Client: The target is a tail assembly chaperone from Idiomarinaceae: MGFKFKRVNEITWPVTADVPQDGGKTEKHDFFCRFRYITRSEFNRLQALGEEALMRHVIVGVGETKEDIDTTEKTIREVTEVPYYTSAIYQAFLKVLIGAEAKN

The starting nanobody, numbered sequentially like the target, is: QVQLVESGGGSVQAGGSLRLSCAASGTTSSIHTMGWFRQAPGKEREGVAALIVFDRDTYYADSVKGRFTVSLDNAKNTVYLQMNSLKPEDTALYYCAAGLYYPSNWRNPDNWAYWGQGTQVTVSA

The two are predicted to dock like this:
């Protein structure tokens, strides 16, 4: 008797960042991030090291469209150095982890 | 803001061994992955070995599996490549590389942020 997993090793997921604008409002930036699958035990270990360690482990790439994911180190670093992009990516990953539906 | 310095290259006869070292300095706490690439004259740079700092998982090119071992001394921020049973086809300029993220494809140079200048390995028949 075998459980038949419906698991993928990588998943491309929509992300919405709220980008601060002059004058105290935000503008939405919709993009995509590709994530690696991790197990619950891997998540627990990575989360104990901190959000940065987790993000460095699970982010495969980012792109404006799901068809054009850029996996280069330079692009990932440039995006994740921006706190409101990193915050949005982290929230999107949490939805992937628990199987929540994408909202955009 | 990460510097990588390779050492340990040289000449050896086929069947011999060498150990390469790569010392990392600078903001080394941001390093997620360490690895080794090589480039023979007229060839593209190819991935040899990679090590994920978080869990010490390792990856090897098929051509070096069982002969090469990558390892990390995290206290010294130094990655090693132990090369045993060397063959003339292992002759190349060997580069150390460091990545800030888990590489999508560890063999792809574009998944790595920092590079050393290389150390020559020459294996004679």
């Amino acid at each position: 008797m075998g459980f038949k997993f419906k698991r993928v090793n990588e998943i491309t997921w929509p992300v919405t960042a709220d980008v601060p604008q002059d004058g105290g409002k935000t503008e939405k930036h919709d993009f995509f991030c590709r994530f690696r699958y991790i197990t619950r035990s891997e998540f627990n270990r990575l989360q104990a090291l901190g959000e940065e360690a987790l993000m460095r482990h699970v982010i495969v790439g980012v792109g404006e469209t799901k068809e054009d994911i850029d996996t280069t180190e330079k692009t990932i670093r440039e995006v994740t150095e921006v706190p409101y992009y990193t915050s949005a990516i982290y929230q999107a990953f949490l939805k992937v982890l628990i199987g929540a539906e994408a909202k955009n | 803001q990460v510097q990588l310095v390779e050492s340990g290259g040289g000449s050896v006869q086929a069947g011999g061994s060498l150990r390469l070292s790569c010392a990392a300095s600078g903001t080394t706490s941001s390093i997620h992955t360490m690895g080794w690439f090589r480039q023979a004259p007229g060839k593209e740079r190819e991935g040899v070995a990679a090590l994920i700092v978080f869990d010490r998982d390792t990856y090897y090119a098929d051509s070096v599996k069982g002969r090469f071992t990558v390892s990390l001394d995290n206290a010294k921020n130094t990655v090693y490549l132990q090369m045993n049973s060397l063959k003339p086809e292992d002759t190349a300029l060997y580069y150390c590389a460091a990545g800030l993220y888990y590489p999508s494809n560890w063999r792809n140079p574009d998944n790595w942020a920092y590079w050393g200048q290389g150390t020559q390995v020459t294996v004679s028949a």

Consultant: The structures and binding outcomes here are all predictions, with no measurements behind them.

Client: The first trial makes the replacements F54Y and Y101N. Binder F54 in CDR2 rests against target R45, L46, L49 and H57, while Y101 in CDR3 contacts target M55, R56, I76 and R77 and hydrogen-bonds to T80. Does the variant bind more tightly than the start?

Consultant: No; predicted binding is far weaker, with no reliable pose. Asparagine probably cannot fill the space of the tyrosine ring, though either replacement could be responsible. The start remains the incumbent, our best design so far.

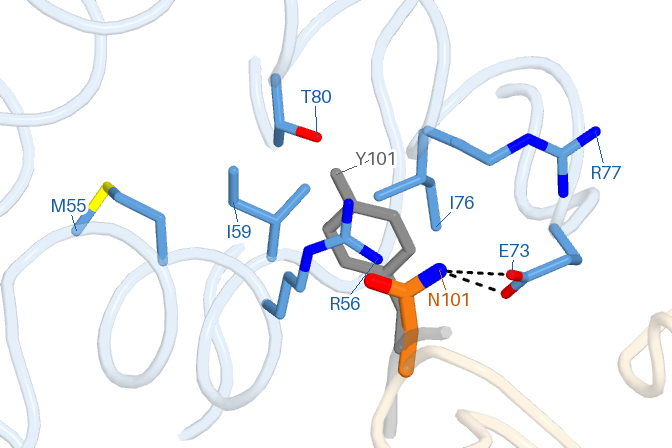
Y101N near target M55, R56, I76 and T80, with the old side chain gray, the new one orange and target residues blue. Throughout, dashed lines are the polar contacts of just the one model drawn; the text counts only contacts that most of the models share.

Client: In CDR3, L100 touches target E73 and R77 and makes backbone hydrogen bonds to R56 and E73; binder W112 grazes E73. With L100Y and W112N, would this be a poorer binder?

Consultant: Yes, a much poorer one in the prediction, without a settled placement. Tryptophan may support the loop's shape, or tyrosine may crowd the interface.

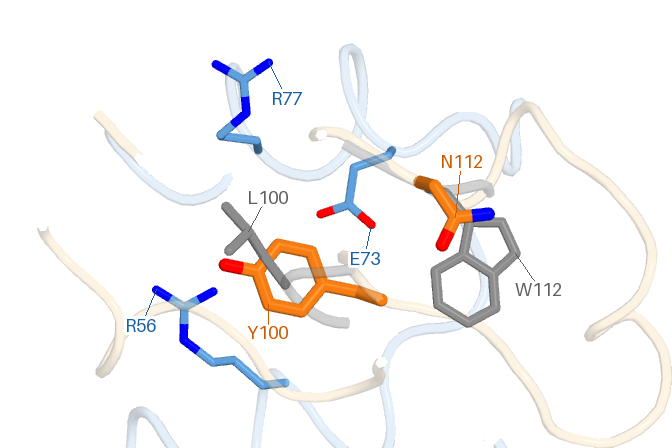
L100Y and W112N laid onto the earlier pose, beside target R56, E73 and R77.

Client: Binder N111 hydrogen-bonds to the backbone of target T71, and binder F54 and L100 sit as before. Give a verdict on F54Y, L100K and N111H: tighter, looser or the same?

Consultant: Far looser, as computed. No dependable complex emerges, and with three contact positions altered together, the cause cannot be assigned.

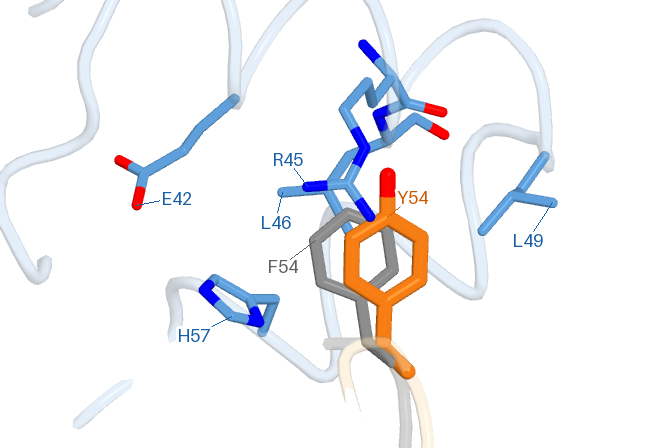
F54Y laid onto the earlier pose, among target R45, L46, L49 and H57.

Client: S30 in CDR1 only brushes target R56. Does S30E bind more tightly than the incumbent?

Consultant: Yes, it is predicted to, and S30E is kept. The glutamate also only brushes R56, while binder Y101 gains a backbone hydrogen bond to target E73 and loses its packing against R77. Attraction to the positive arginine may help, although no salt bridge appears.

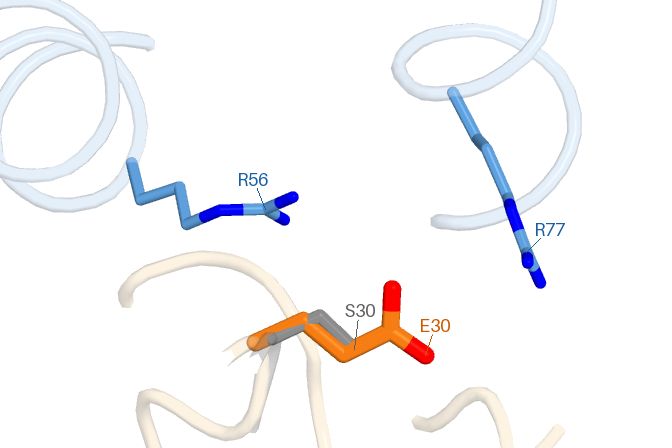
S30E with target R56 and R77.

Client: Binder F54 still lies against target R45, L46, L49 and H57. Binder L100 touches target R77 and keeps its backbone bonds to R56 and E73. Suppose F54Y and L100R are present. Is the binder poorer?

Consultant: Yes, it is expected to be far poorer, and its position on the target is uncertain. An arginine beside target R77 could be repelled, but that effect cannot be separated from F54Y.

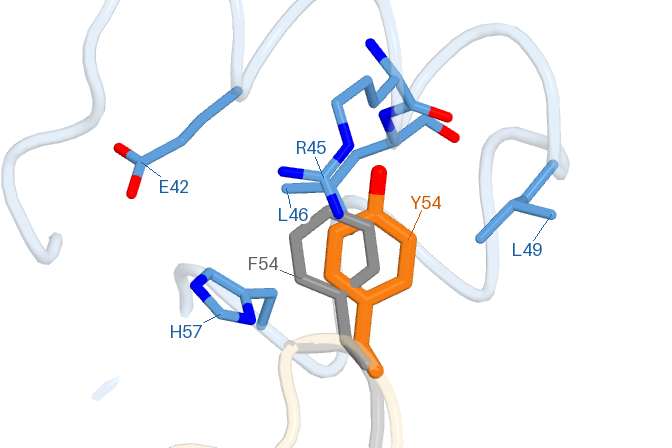
F54Y superimposed on the earlier pose, with target E42, R45, L46, L49 and H57.

Client: Binder D57 in CDR2 has no lasting target contact. In CDR3, G99 grazes target E73, and N111 bonds to the backbone of target T71. What is the verdict on D57S, G99A and N111Q?

Consultant: Tighter, as modelled, and all three carry forward. Q111 both hydrogen-bonds to T71 and packs against it, while S57 stays clear and A99 still grazes E73. Binder E30 now leans on target R56, near the like-charged E52. Binder F54 gains a backbone hydrogen bond to target R45 but leaves L49, and binder S104 loosens from T71. Glutamine's longer reach may help, or alanine may stiffen the loop, but no single contribution is isolated.

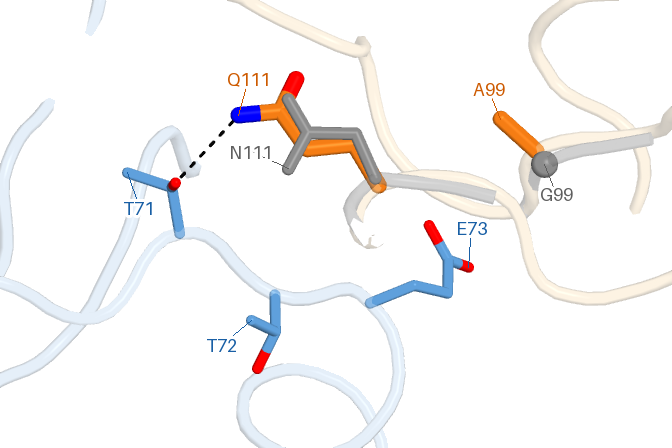
N111Q and G99A beside target T71, T72 and E73.

Client: Next come F54Y, D110I and Y114K. Binder F54 sits on target R45, L46 and H57. In CDR3, D110 rests on target T72 and pairs backbone to backbone with E73, while Y114 hydrogen-bonds to target R77. Does this variant bind more tightly?

Consultant: No; computed binding is much weaker, and no trustworthy pose results. Branched isoleucine might distort the backbone pairing, and lysine would bring positive charge toward R77. Any of the replacements could contribute.

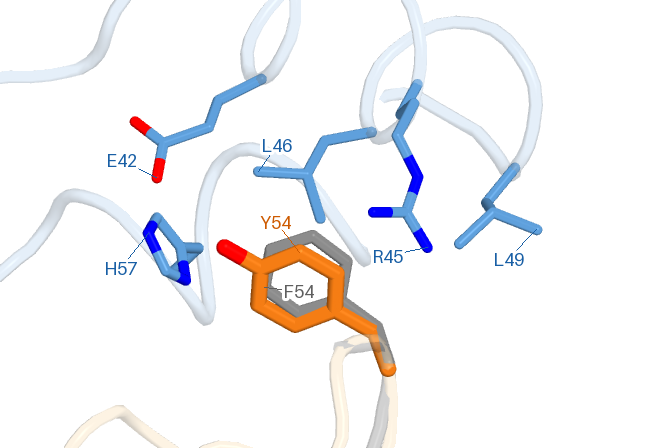
F54Y placed on the earlier pose, near target E42, R45, L46 and H57.

Client: Suppose F54Y comes alone. Binder F54 has its backbone bond to target R45 and its packing against R45, L46 and H57. Would adding just a hydroxyl make a poorer binder?

Consultant: Yes, a poorer one, by prediction. Y54 hydrogen-bonds to target E42 and still touches L46 and H57, but gives up both interactions with R45. Farther away, binder L100 parts from target R77, and binder Y101 from target M55. Accommodating the hydroxyl seems to shift the fit at a cost the new bond does not repay. The drop is smaller than in the combinations containing F54Y, which suggests their other replacements also do harm.

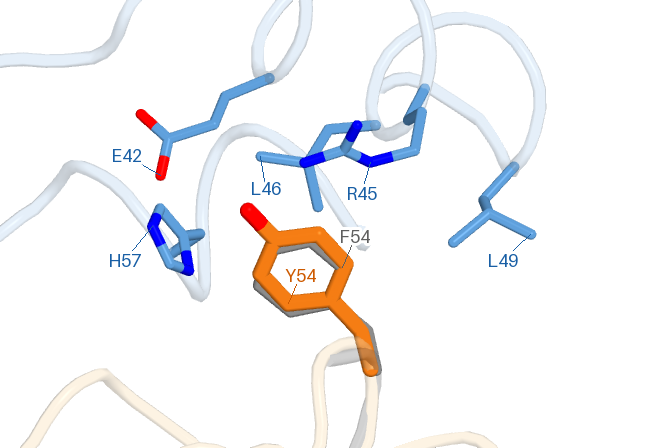
F54Y with target E42, R45, L46, L49 and H57.

Client: D55 in CDR2 lies near target E42, another negative charge. Y102 in CDR3 contacts target R36 and H57, hydrogen-bonds to R36 and pairs with the backbone of target R56. Are D55Y and Y102F together tighter, looser or the same?

Consultant: Much looser in the prediction, with no well-defined binding mode. Phenylalanine has no hydroxyl to offer R36, and a bulky ring at 55 may disturb its neighbor F54. Either could outweigh any relief from charge repulsion.

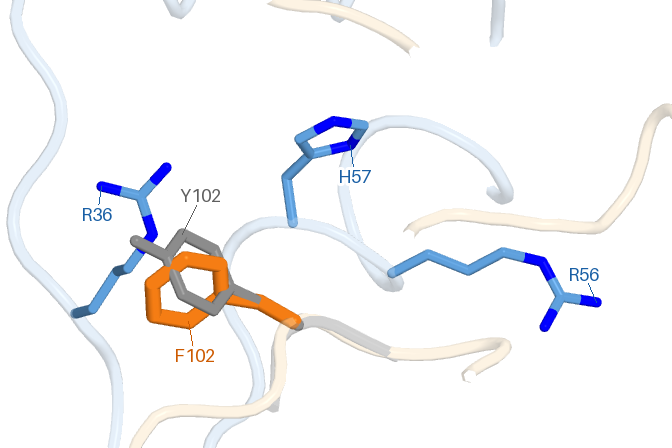
Y102F beside target R36, R56 and H57.

Client: Binder F54 covers target R45, L46 and H57, while S104 in CDR3 just skims target E10, V60 and T71. Does a variant with F54H and S104T bind more tightly than the incumbent?

Consultant: No; modelled binding is far weaker. H54 touches L46 and hydrogen-bonds to H57 but loses R45, and T104 hydrogen-bonds to target R36. As with tyrosine at 54, new polar bonds appear to be a poor substitute for phenylalanine's packing, though threonine may share the blame.

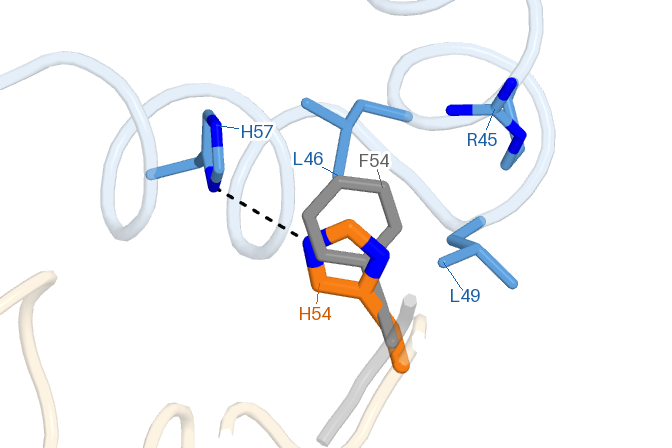
F54H among target R45, L46, L49 and H57.

Client: Neither N105 nor P109 in CDR3 keeps up any contact with the target. With N105D and P109E, would the binder become poorer?

Consultant: No, it is predicted to be better, and both join the incumbent. Neither new residue engages the target steadily, and binder L100 loses its packing against target R77, so the contacts do not explain the gain. Altered loop shape or overall charge is a possibility.

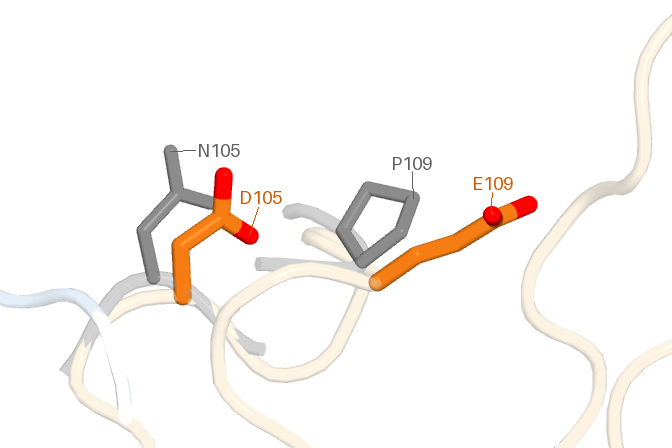
N105D and P109E, with no target residue near enough to draw.

Client: Binder Y101 now nestles among target M55, R56, I59, I76 and T80, hydrogen-bonding to T80. Binder S104 lightly brushes target R36, V60 and T71. What is your verdict on Y101W and S104I?

Consultant: Looser, as computed. W101 contacts target R56, E73, I76 and R77, losing M55, I59 and T80, while I104 packs against target E10 and V60. The larger ring probably cannot sit where tyrosine does, and it lacks the hydroxyl for T80. The isoleucine's own effect is unknown.

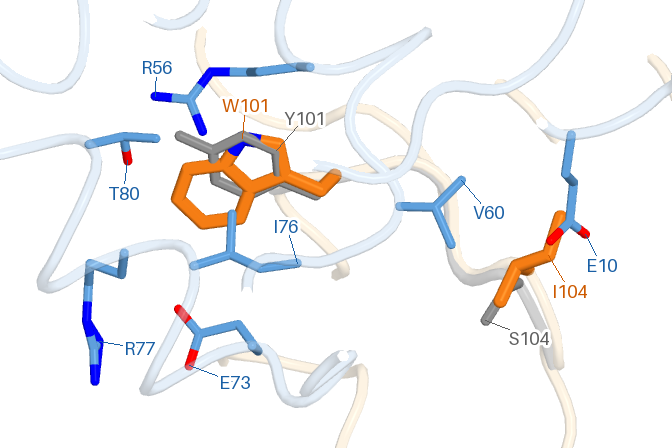
Y101W and S104I with target E10, R56, V60, I76 and T80.

Client: V53 and the binder's own R56 are in CDR2, both without persistent target contacts. Do V53P and R56G give tighter binding?

Consultant: Yes, predicted binding is tighter, and this becomes the incumbent. P53 and G56 also lack steady contacts, but binder Y102 gains packing against target V60. Proline restricts the backbone and glycine permits unusual turns, so together they may help the loop present F54, though that is only an inference.

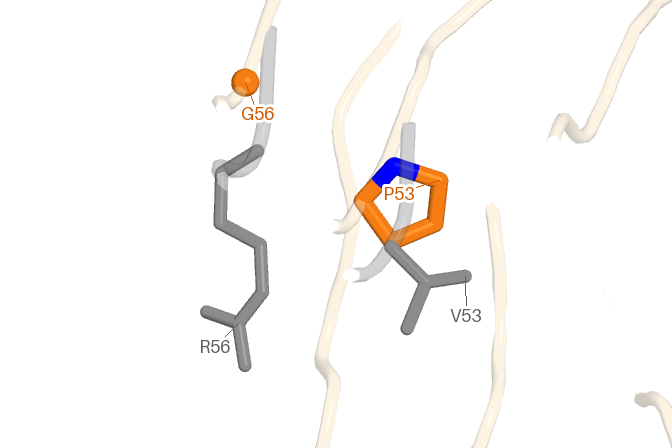
V53P and R56G, with no target residue within drawing distance.

Client: Binder F54 now touches target E42, R45, L46, L49 and H57, with a backbone bond to R45. Binder Y101 keeps its place by target M55, I76 and T80, and A113 in CDR3 rests on target E73. Would F54G, Y101N and A113P make a poorer binder?

Consultant: Yes, a far poorer one as modelled, with no convincing docked arrangement. Removing both rings probably strips away much of the buried surface, and proline may also bend CDR3.

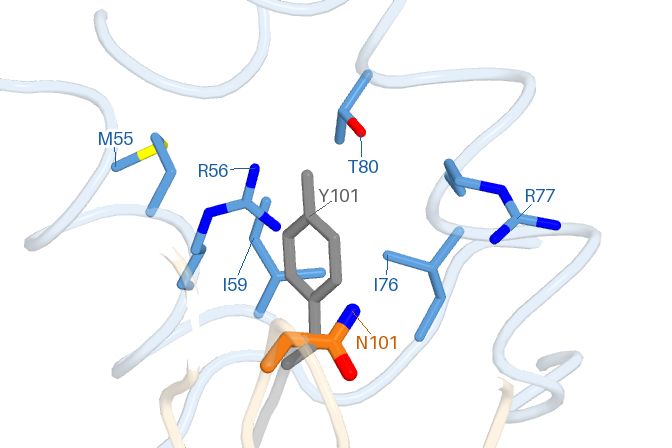
Y101N overlaid on the earlier pose, among target M55, R56, I59, I76 and T80.

Client: Binder S104 now lies against target V60, and binder A113 against target E73. Give a verdict on S104T and A113N.

Consultant: Far looser, the prediction says, and the pose is unresolved. Both replacements enlarge small side chains at the interface, so crowding is plausible, but neither is tried alone.

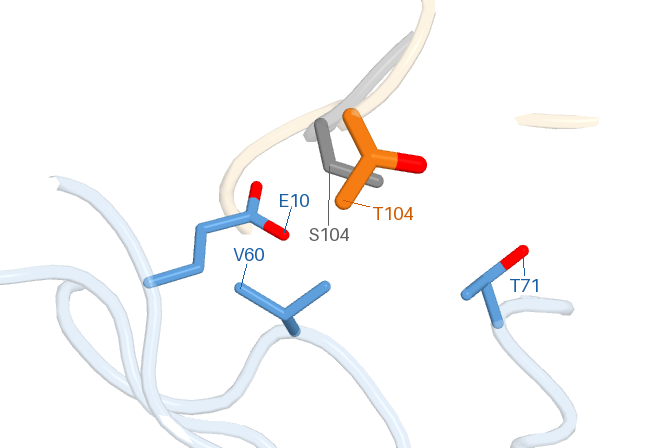
S104T near target E10, V60 and T71.

Client: Binder Q111 packs against target T71 and hydrogen-bonds to it. Does Q111Y bind more tightly than the incumbent?

Consultant: No; binding is expected to be much weaker, and this replacement alone leaves no reliable pose. A flexible amide apparently suits the target loop at T71, whereas a rigid ring may be too bulky or place its hydroxyl too far out.

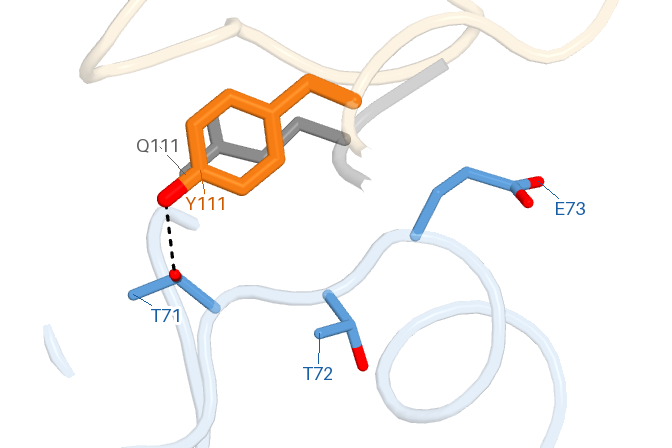
Q111Y beside target T71, T72 and E73.

Client: Which design is best overall?

Consultant: The one carrying S30E, V53P, R56G, D57S, G99A, N105D, P109E and N111Q. It is predicted to bind far better than the start, with a confidently modelled interface. Its sequence is: QVQLVESGGGSVQAGGSLRLSCAASGTTSEIHTMGWFRQAPGKEREGVAALIPFDGSTYYADSVKGRFTVSLDNAKNTVYLQMNSLKPEDTALYYCAAALYYPSDWRNEDQWAYWGQGTQVTVSA

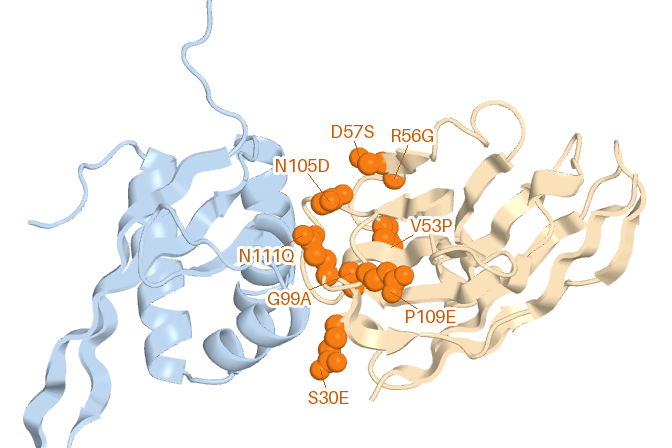
The whole final complex, with the target pale blue, the binder pale orange and side chains that differ from the start as orange spheres.

Client: What does this target want from a binder?

Consultant: The predictions favor keeping the aromatic core. Binder 54 prefers phenylalanine against the helical patch of target R45, L46, L49 and H57. Binder 101 appears to suit tyrosine, with its ring among target M55, I59 and I76 and a hydrogen bond to T80. Binder Y102 covers target R36, H57 and V60, and both it and L100 make backbone bonds to target R56. From CDR1, H32 engages target R56 and H57, and glutamate is favored over serine at 30.

Along target T71 to E73, the best model has an amide at binder 111, backbone pairing from D110 and a small alanine at 113. Serine at binder 104 fits against target V60.

The clearest things to avoid, by prediction, are tyrosine at 54 and at 111. Replacing L100, Y101, Y102 or D110, or enlarging S104 or A113, also fares badly, though only combinations test these. The predicted gains come mostly from adjusting loop residues at or beyond the rim while leaving the central side chains in place.